Client: The target is a bacterial thioredoxin-like fold domain-containing protein.

Target sequence: MTAKRKVEVFSAGCPACSDVVALVQGLACPSCEVVVLDMHDIEVAKRAKALGVRSVPAVAINGQLADCCAGRGVDEHTLRAAGLGQP

Starting minibinder sequence: SLKDRMRAMIPILEEMAKNPVIRPNPEPLISALRLFIKRMDEAGGKDEDEYAYLMRIHTKAWFSDMRRALERDAAANQ

In silico complex, binder last:
């Protein structure tokens, strides 16, 4: 797992979403490309729906949702298990 | 209709926004619903499924944050 990681954070701009953005940005390493995607944008909504996002905040790593706990939020352990912060 | 559901939510949320005890402030959800109504009017019915999805996403996000705020307030009371 040495390739650059694409990390997509789906955000509605809510406090929980801001917390997850900060967590992801703090865990990101030089190998990570972090993009925050705005769920007010219909094209972002189409991508989120296609990935199976059911709630925000949600994180996708290399096009795979890291959402193991819908409704419980995203946490550092889950993100690290999905490969965030690993070279 | 989807727009009618969004329109019905807005006055309820606006009344909640006047009450400083209710946190977080629902204004971001109100703004999102107004934007989506406007976008649906402009689109003439295109992407309606995606706007229904967005309504669910933003509503769920706000209620989740409200529940967390109520839990924090309950824990902080003496």

Consultant: All the structures and effects I describe are computed, not measured.

Client: The first round is F36Y. Phe36, in the binder's second helix, rests against the target's His40. Is the mutation predicted to weaken or strengthen association?

Consultant: Weaken it, in the prediction, so the starting design remains our reference. Tyr36 still meets His40 and adds a hydrogen bond to the target's Met39 backbone, while the binder's Asp65 reaches the target's Cys14. These gains don't explain the decline, though partly burying a hydroxyl may carry a cost.

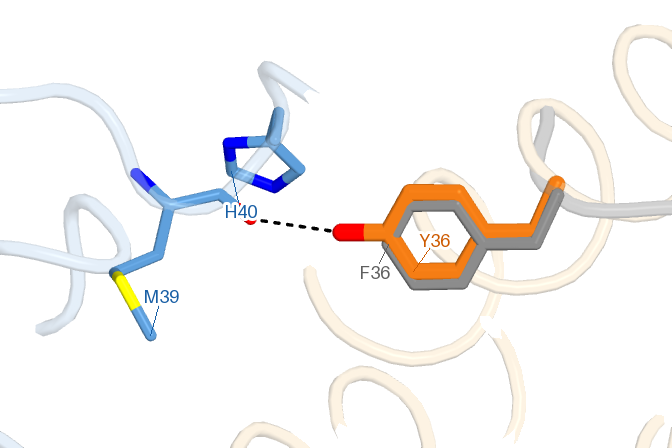
F36Y beside target Met39 and His40, with the old side chain gray, the new one orange and target residues blue. In every panel, a dashed line is a polar contact in that particular model; only those that persist from model to model count as bonds in the text.

Client: H58W and A61F come together in the binder's third helix. His58 touches the target's Ala12 and His40 and hydrogen-bonds to its Met39 backbone; Ala61 only grazes its Val56. What do you predict for engagement?

Consultant: Probably weaker engagement. Trp58 lies against Ala12, Met39 and His40 without the hydrogen bond, and Phe61 reaches the target's Cys14. The binder's Lys60 also loses its bond to the target's Arg54 backbone. Extra bulk may be a poor trade for those bonds, but I can't separate the two mutations.

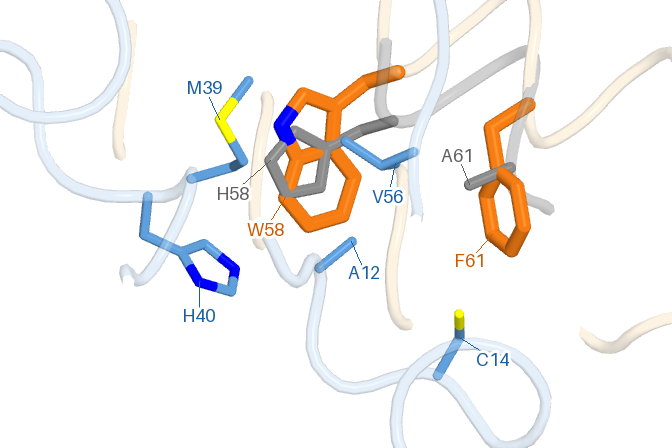
H58W and A61F with target Ala12, Cys14, Met39, His40 and Val56.

Client: The binder's Asp47, in a loop, touches the target's Ile42 and forms a salt bridge with its Lys46. Does D47Y weaken predicted binding?

Consultant: No, modelled binding looks unaffected. Tyr47 leans on both residues, but the salt bridge goes, as does one between the binder's Glu50 and the target's Lys49. These charge pairs may contribute little.

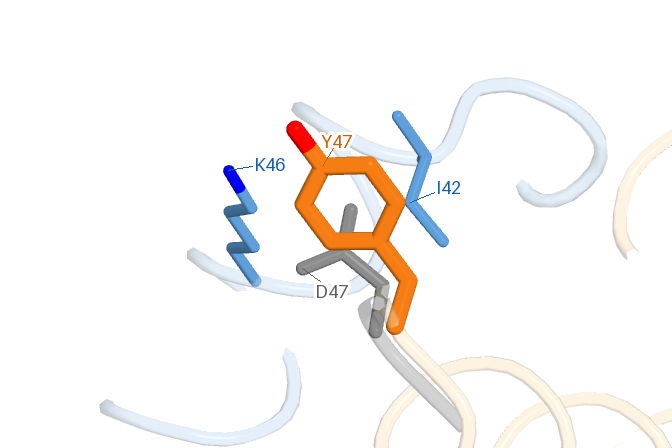
D47Y with target Ile42 and Lys46.

Client: Now R39W with A61W. The binder's Arg39, in the second helix, has no lasting target contact, and its Ala61 just brushes the target's Val56. Does this variant hold on more tightly?

Consultant: Seemingly not; its predicted grip loosens. Trp39 meets the target's His40, which the binder's Leu35 and Phe36 cease to touch, and Trp61 contacts the target's Ala12, Cys14 and Val56. Trp39 may displace useful packing. Both aromatics tried at 61 also accompany a decline, though neither appears alone.

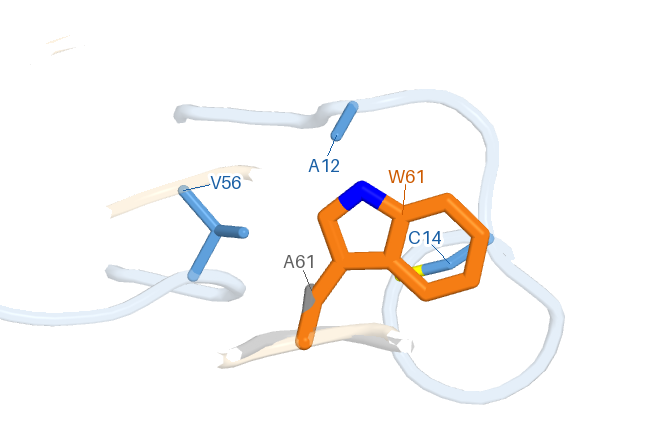
A61W with target Ala12, Cys14 and Val56.

Client: The binder's Glu50, in the third helix, lies against the target's Ile42 and Lys46 and pairs with its Lys49. Does E50A tend to improve or spoil binding?

Consultant: It seems to do neither in the model. Ala50 keeps only the Ile42 contact, while the binder's Asp47 packs against Lys46. Again the salt bridge to Lys49 looks dispensable, perhaps because water competes well for exposed charges.

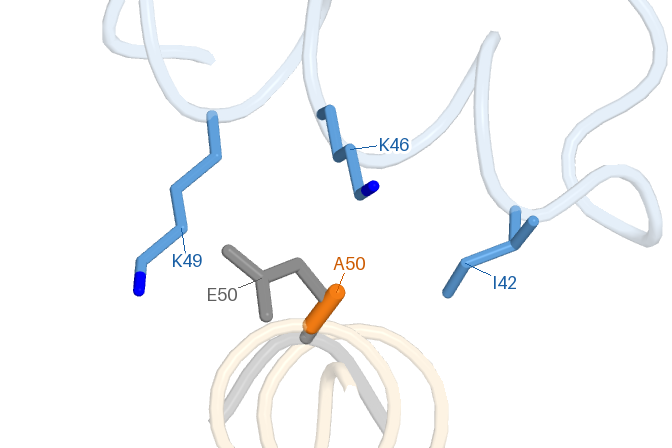
E50A with target Ile42, Lys46 and Lys49.

Client: Take Y53W with D65F, both in the binder's third helix. Tyr53 nestles among the target's Met39, Ala45, Ala48 and Lys49 and hydrogen-bonds to its Val53 backbone. Asp65 skims its Cys14, Pro15 and Ala16. Might this variant be expected to bind more poorly?

Consultant: Yes, poorer binding is expected. Trp53 touches the same residues but lacks the hydrogen bond, and Phe65 sits on Pro15. The binder's Ile57 loses Met39, and Glu50 its salt bridge. Tyrosine's hydroxyl may suit this pocket, although either mutation could be responsible.

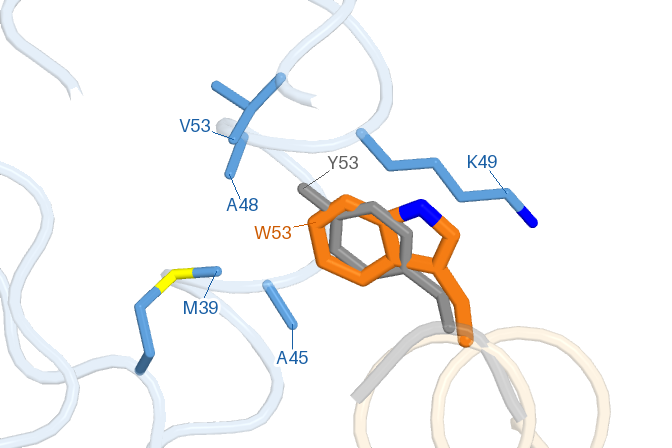
Y53W with target Met39, Ala45, Ala48, Lys49 and Val53.

Client: Back to the binder's Glu50, with its packing against the target's Ile42 and Lys46 and its bridge to Lys49. Does E50N weaken or strengthen association?

Consultant: Neither, by prediction. Asn50 keeps the packing and hydrogen-bonds to Lys49, which finds a new salt-bridge partner in the binder's Asp49. Together with the alanine result, this suggests position 50 needs no charge.

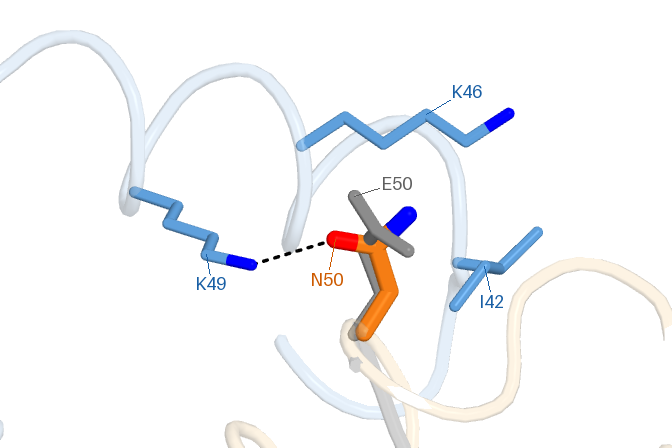
E50N with target Ile42, Lys46 and Lys49.

Client: Next are L35D and I57Y. The binder's Leu35, in the second helix, touches the target's His40. Its Ile57, in the third, lies across the target's Met39, Arg54, Ser55 and Val56. What consequence do you predict?

Consultant: Probably much weaker engagement. Asp35 makes no lasting contact. Tyr57 reaches the target's Ala48 and hydrogen-bonds to its Val53 backbone, while the binder's Tyr53 loses Met39, Ala45 and Ala48. The new ring appears to crowd Tyr53 out of its pocket, though the charge at 35 may share the blame.

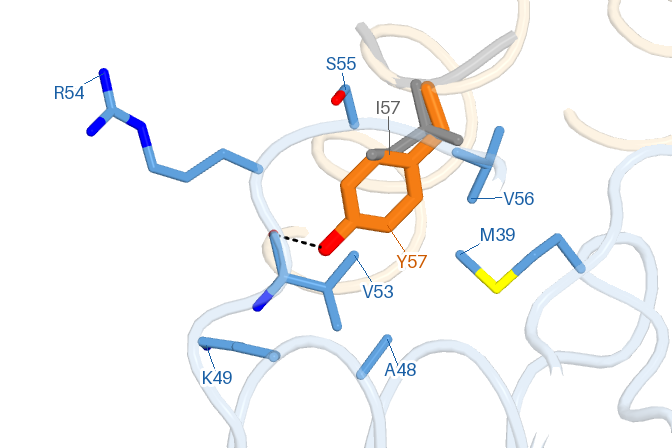
I57Y with target Met39, Ala48, Lys49 and Val53 through Val56.

Client: What about L35H alone, where the binder's leucine meets the target's His40? Does it weaken binding?

Consultant: No, predicted binding looks unaffected. His35 stays against His40 and adds a hydrogen bond to its backbone. A polar residue seems acceptable here if it preserves the contact.

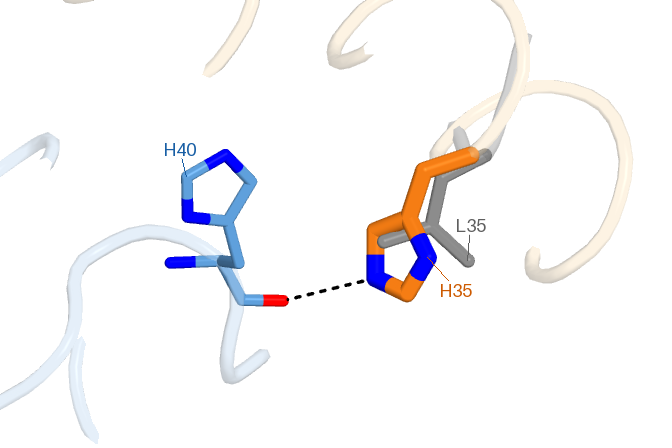
L35H with target His40.

Client: This round pairs K60E and R68K in the binder's third helix. Lys60 hydrogen-bonds to the target's Arg54 backbone and touches its Ser55; Arg68 only grazes its Ala16 and Gly71. Does the variant hold on more tightly?

Consultant: Seemingly not; its modelled grip stays similar. Glu60 hardly reaches the target's Arg54, and Lys68 just skims its Ala16 and Arg72. The binder's Arg56 takes over the backbone bond, which may compensate.

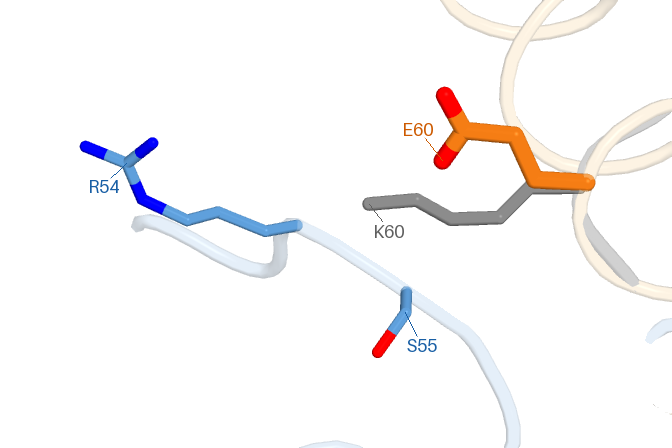
K60E with target Arg54 and Ser55.

Client: D47G removes the binder side chain that touches the target's Ile42 and bridges to its Lys46. Does that tend to improve or spoil binding?

Consultant: Neither, the prediction suggests. Gly47 scarcely meets Ile42, and the salt bridges from both 47 and 50 disappear. With tyrosine and glycine equally tolerated, this loop position seems to carry little of the interface.

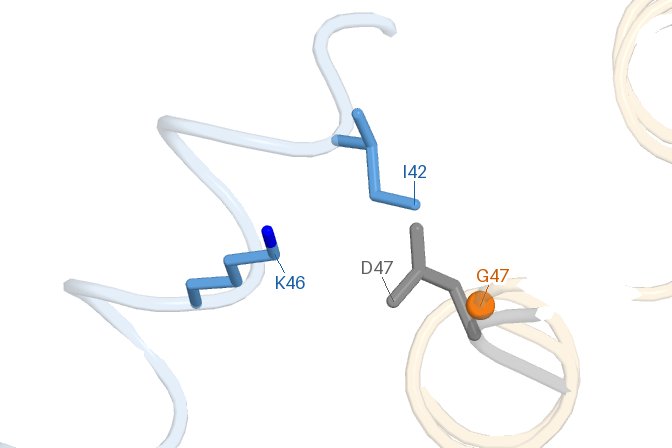
D47G with target Ile42 and Lys46.

Client: Consider I57V, at the binder residue spanning the target's Met39, Arg54, Ser55 and Val56. Might it bind more poorly?

Consultant: No; predicted binding is similar. Val57 gives up Arg54 and Ser55 but keeps Met39 and Val56. A compact branched side chain on that hydrophobic pair seems sufficient and, unlike tyrosine, leaves the binder's Tyr53 in place.

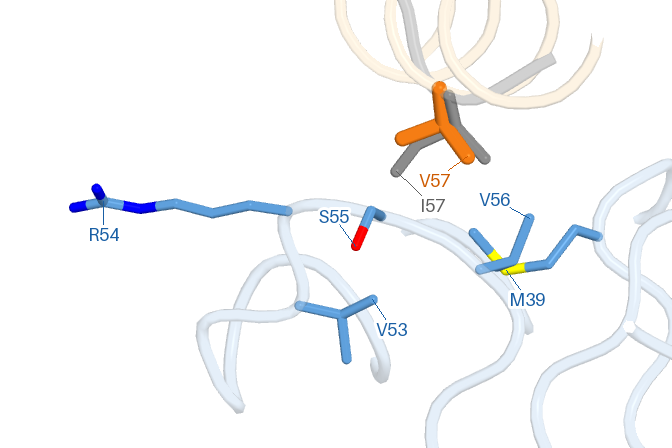
I57V with target Met39, Val53, Arg54, Ser55 and Val56.

Client: The binder's Leu54, in the third helix, sits on the target's Met39 and Ala45. Does L54R weaken or strengthen association?

Consultant: It is predicted to weaken it. Arg54 of the binder contacts the target's His40, Ile42 and Ala45 and hydrogen-bonds to the backbone of Met39 and His40. However, the binder's His58 loses its own bond to Met39, and Phe36 leaves His40. The longer side chain probably disturbs its neighbours while giving up leucine's hydrophobic fit on Met39.

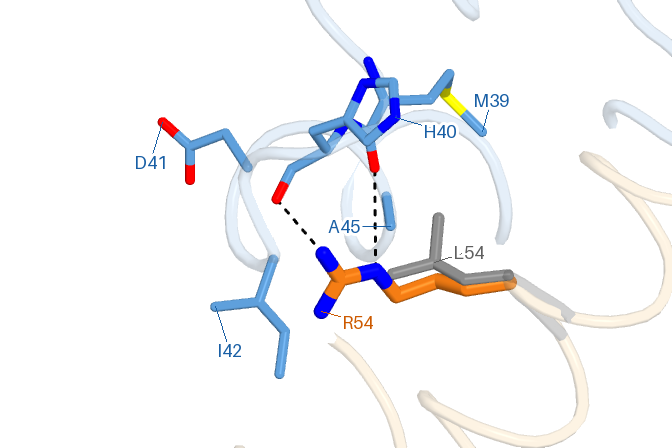
L54R with target Met39, His40, Asp41, Ile42 and Ala45.

Client: Now P24K with D65E. The binder's Pro24, in the second helix, has no lasting target contact, and its Asp65 skims the target's Cys14, Pro15 and Ala16. What do you predict for engagement?

Consultant: Probably stronger engagement, and this becomes the reference. Lys24 remains off the interface. Glu65 packs against Cys14 and Pro15 and hydrogen-bonds to the Ala16 backbone, while the binder's Lys60 loses its bond to the target's Arg54. Glutamate's extra carbon plausibly lets it reach a backbone amide at the start of a target helix, something phenylalanine cannot bond to. Replacing the proline could also help the binder's fold, so the credit stays with the pair.

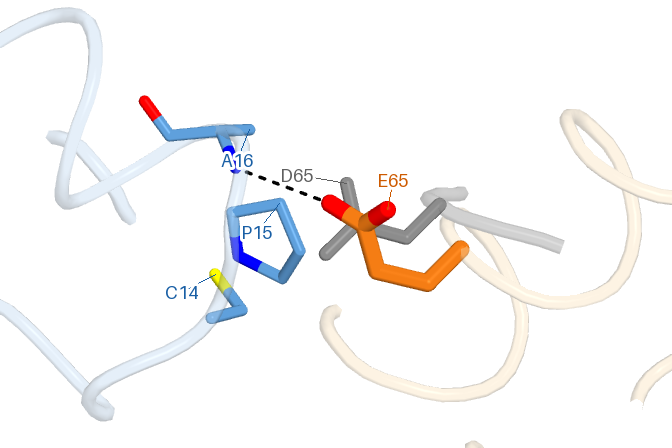
D65E with target Cys14, Pro15 and Ala16.

Client: On that reference, N25L changes a residue in the binder's second helix with no lasting target contact. Does it weaken binding?

Consultant: No, it strengthens predicted binding and is carried into the reference. Leu25 has no lasting target contact either, though the binder's His58 now packs against the target's Met39. The contacts hardly explain the gain; leucine favors helices more than asparagine does and may steady the binder.

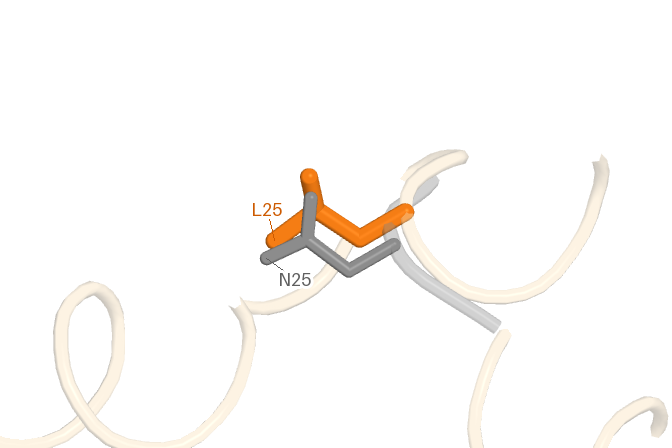
N25L, with no target residue close enough to be drawn.

Client: Then L35Q with L54W. The binder's Leu35 touches the target's His40, and its Leu54 rests on the target's Met39 and Ala45. Does this variant hold on more tightly?

Consultant: Seemingly not; its predicted grip loosens greatly, so the reference stands. Gln35 only brushes His40. Trp54 meets His40 and Ala45 and hydrogen-bonds to the Met39 backbone, while the binder's His58 loses that bond and its contact with the target's Ala12. This echoes L54R, suggesting that large residues at 54 unseat His58, though Gln35 may contribute.

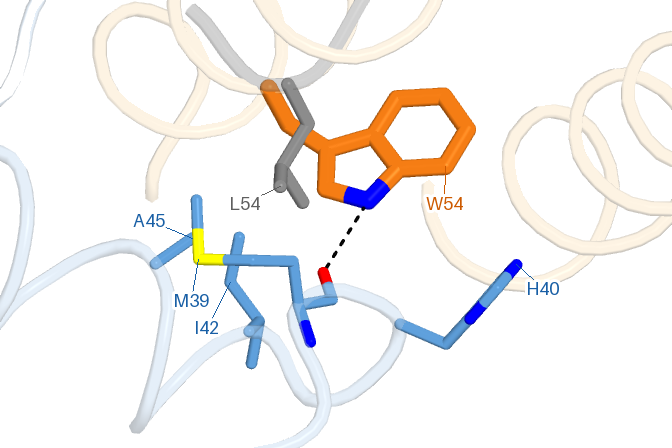
L54W with target Met39, His40, Ile42 and Ala45.

Client: Which design comes out best overall?

Consultant: The one carrying P24K, N25L and D65E. It is predicted to bind far better than the start, with a confidently modelled interface.

Final sequence: SLKDRMRAMIPILEEMAKNPVIRKLPEPLISALRLFIKRMDEAGGKDEDEYAYLMRIHTKAWFSEMRRALERDAAANQ

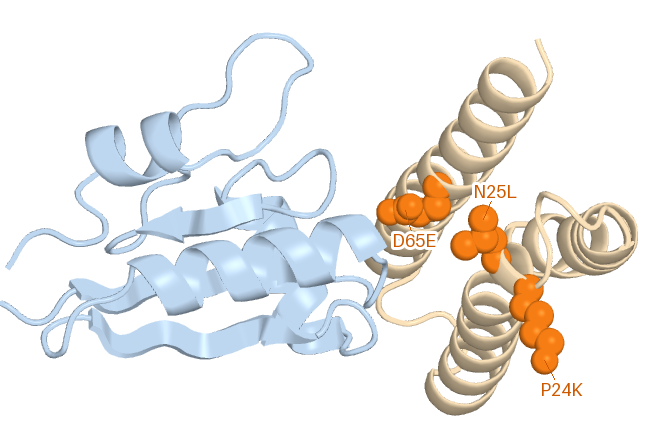
The final complex, with the target pale blue, the binder pale orange and the side chains changed by P24K, N25L and D65E as orange spheres.

Client: So what does this target want from a binder?

Consultant: The predictions favor a third helix fitted closely around the target's Met39. On the binder, that means tyrosine at 53 bonding to the target's Val53 backbone, leucine at 54, a compact isoleucine or valine at 57, and histidine at 58 bonding to the Met39 backbone. Phenylalanine at 36 and leucine or histidine at 35 cover the target's His40.

Further along, the best model has the binder's Trp62 against the target's Gly13, Cys14 and Pro15, with Glu65 reaching its Ala16 backbone. Away from the interface, leucine is favored at binder position 25, and lysine at 24 in company with Glu65. Positions 47, 50 and 60 appear forgiving.

The predictions discourage tyrosine at 36, arginine at 54 and, on the evidence of paired mutations, larger aromatics at 39, 53, 54, 57, 58, 61 and 65, or residues at 35 that let go of the target's His40. Above all, they disfavor new contacts that come at the expense of the binder's Tyr53 or His58.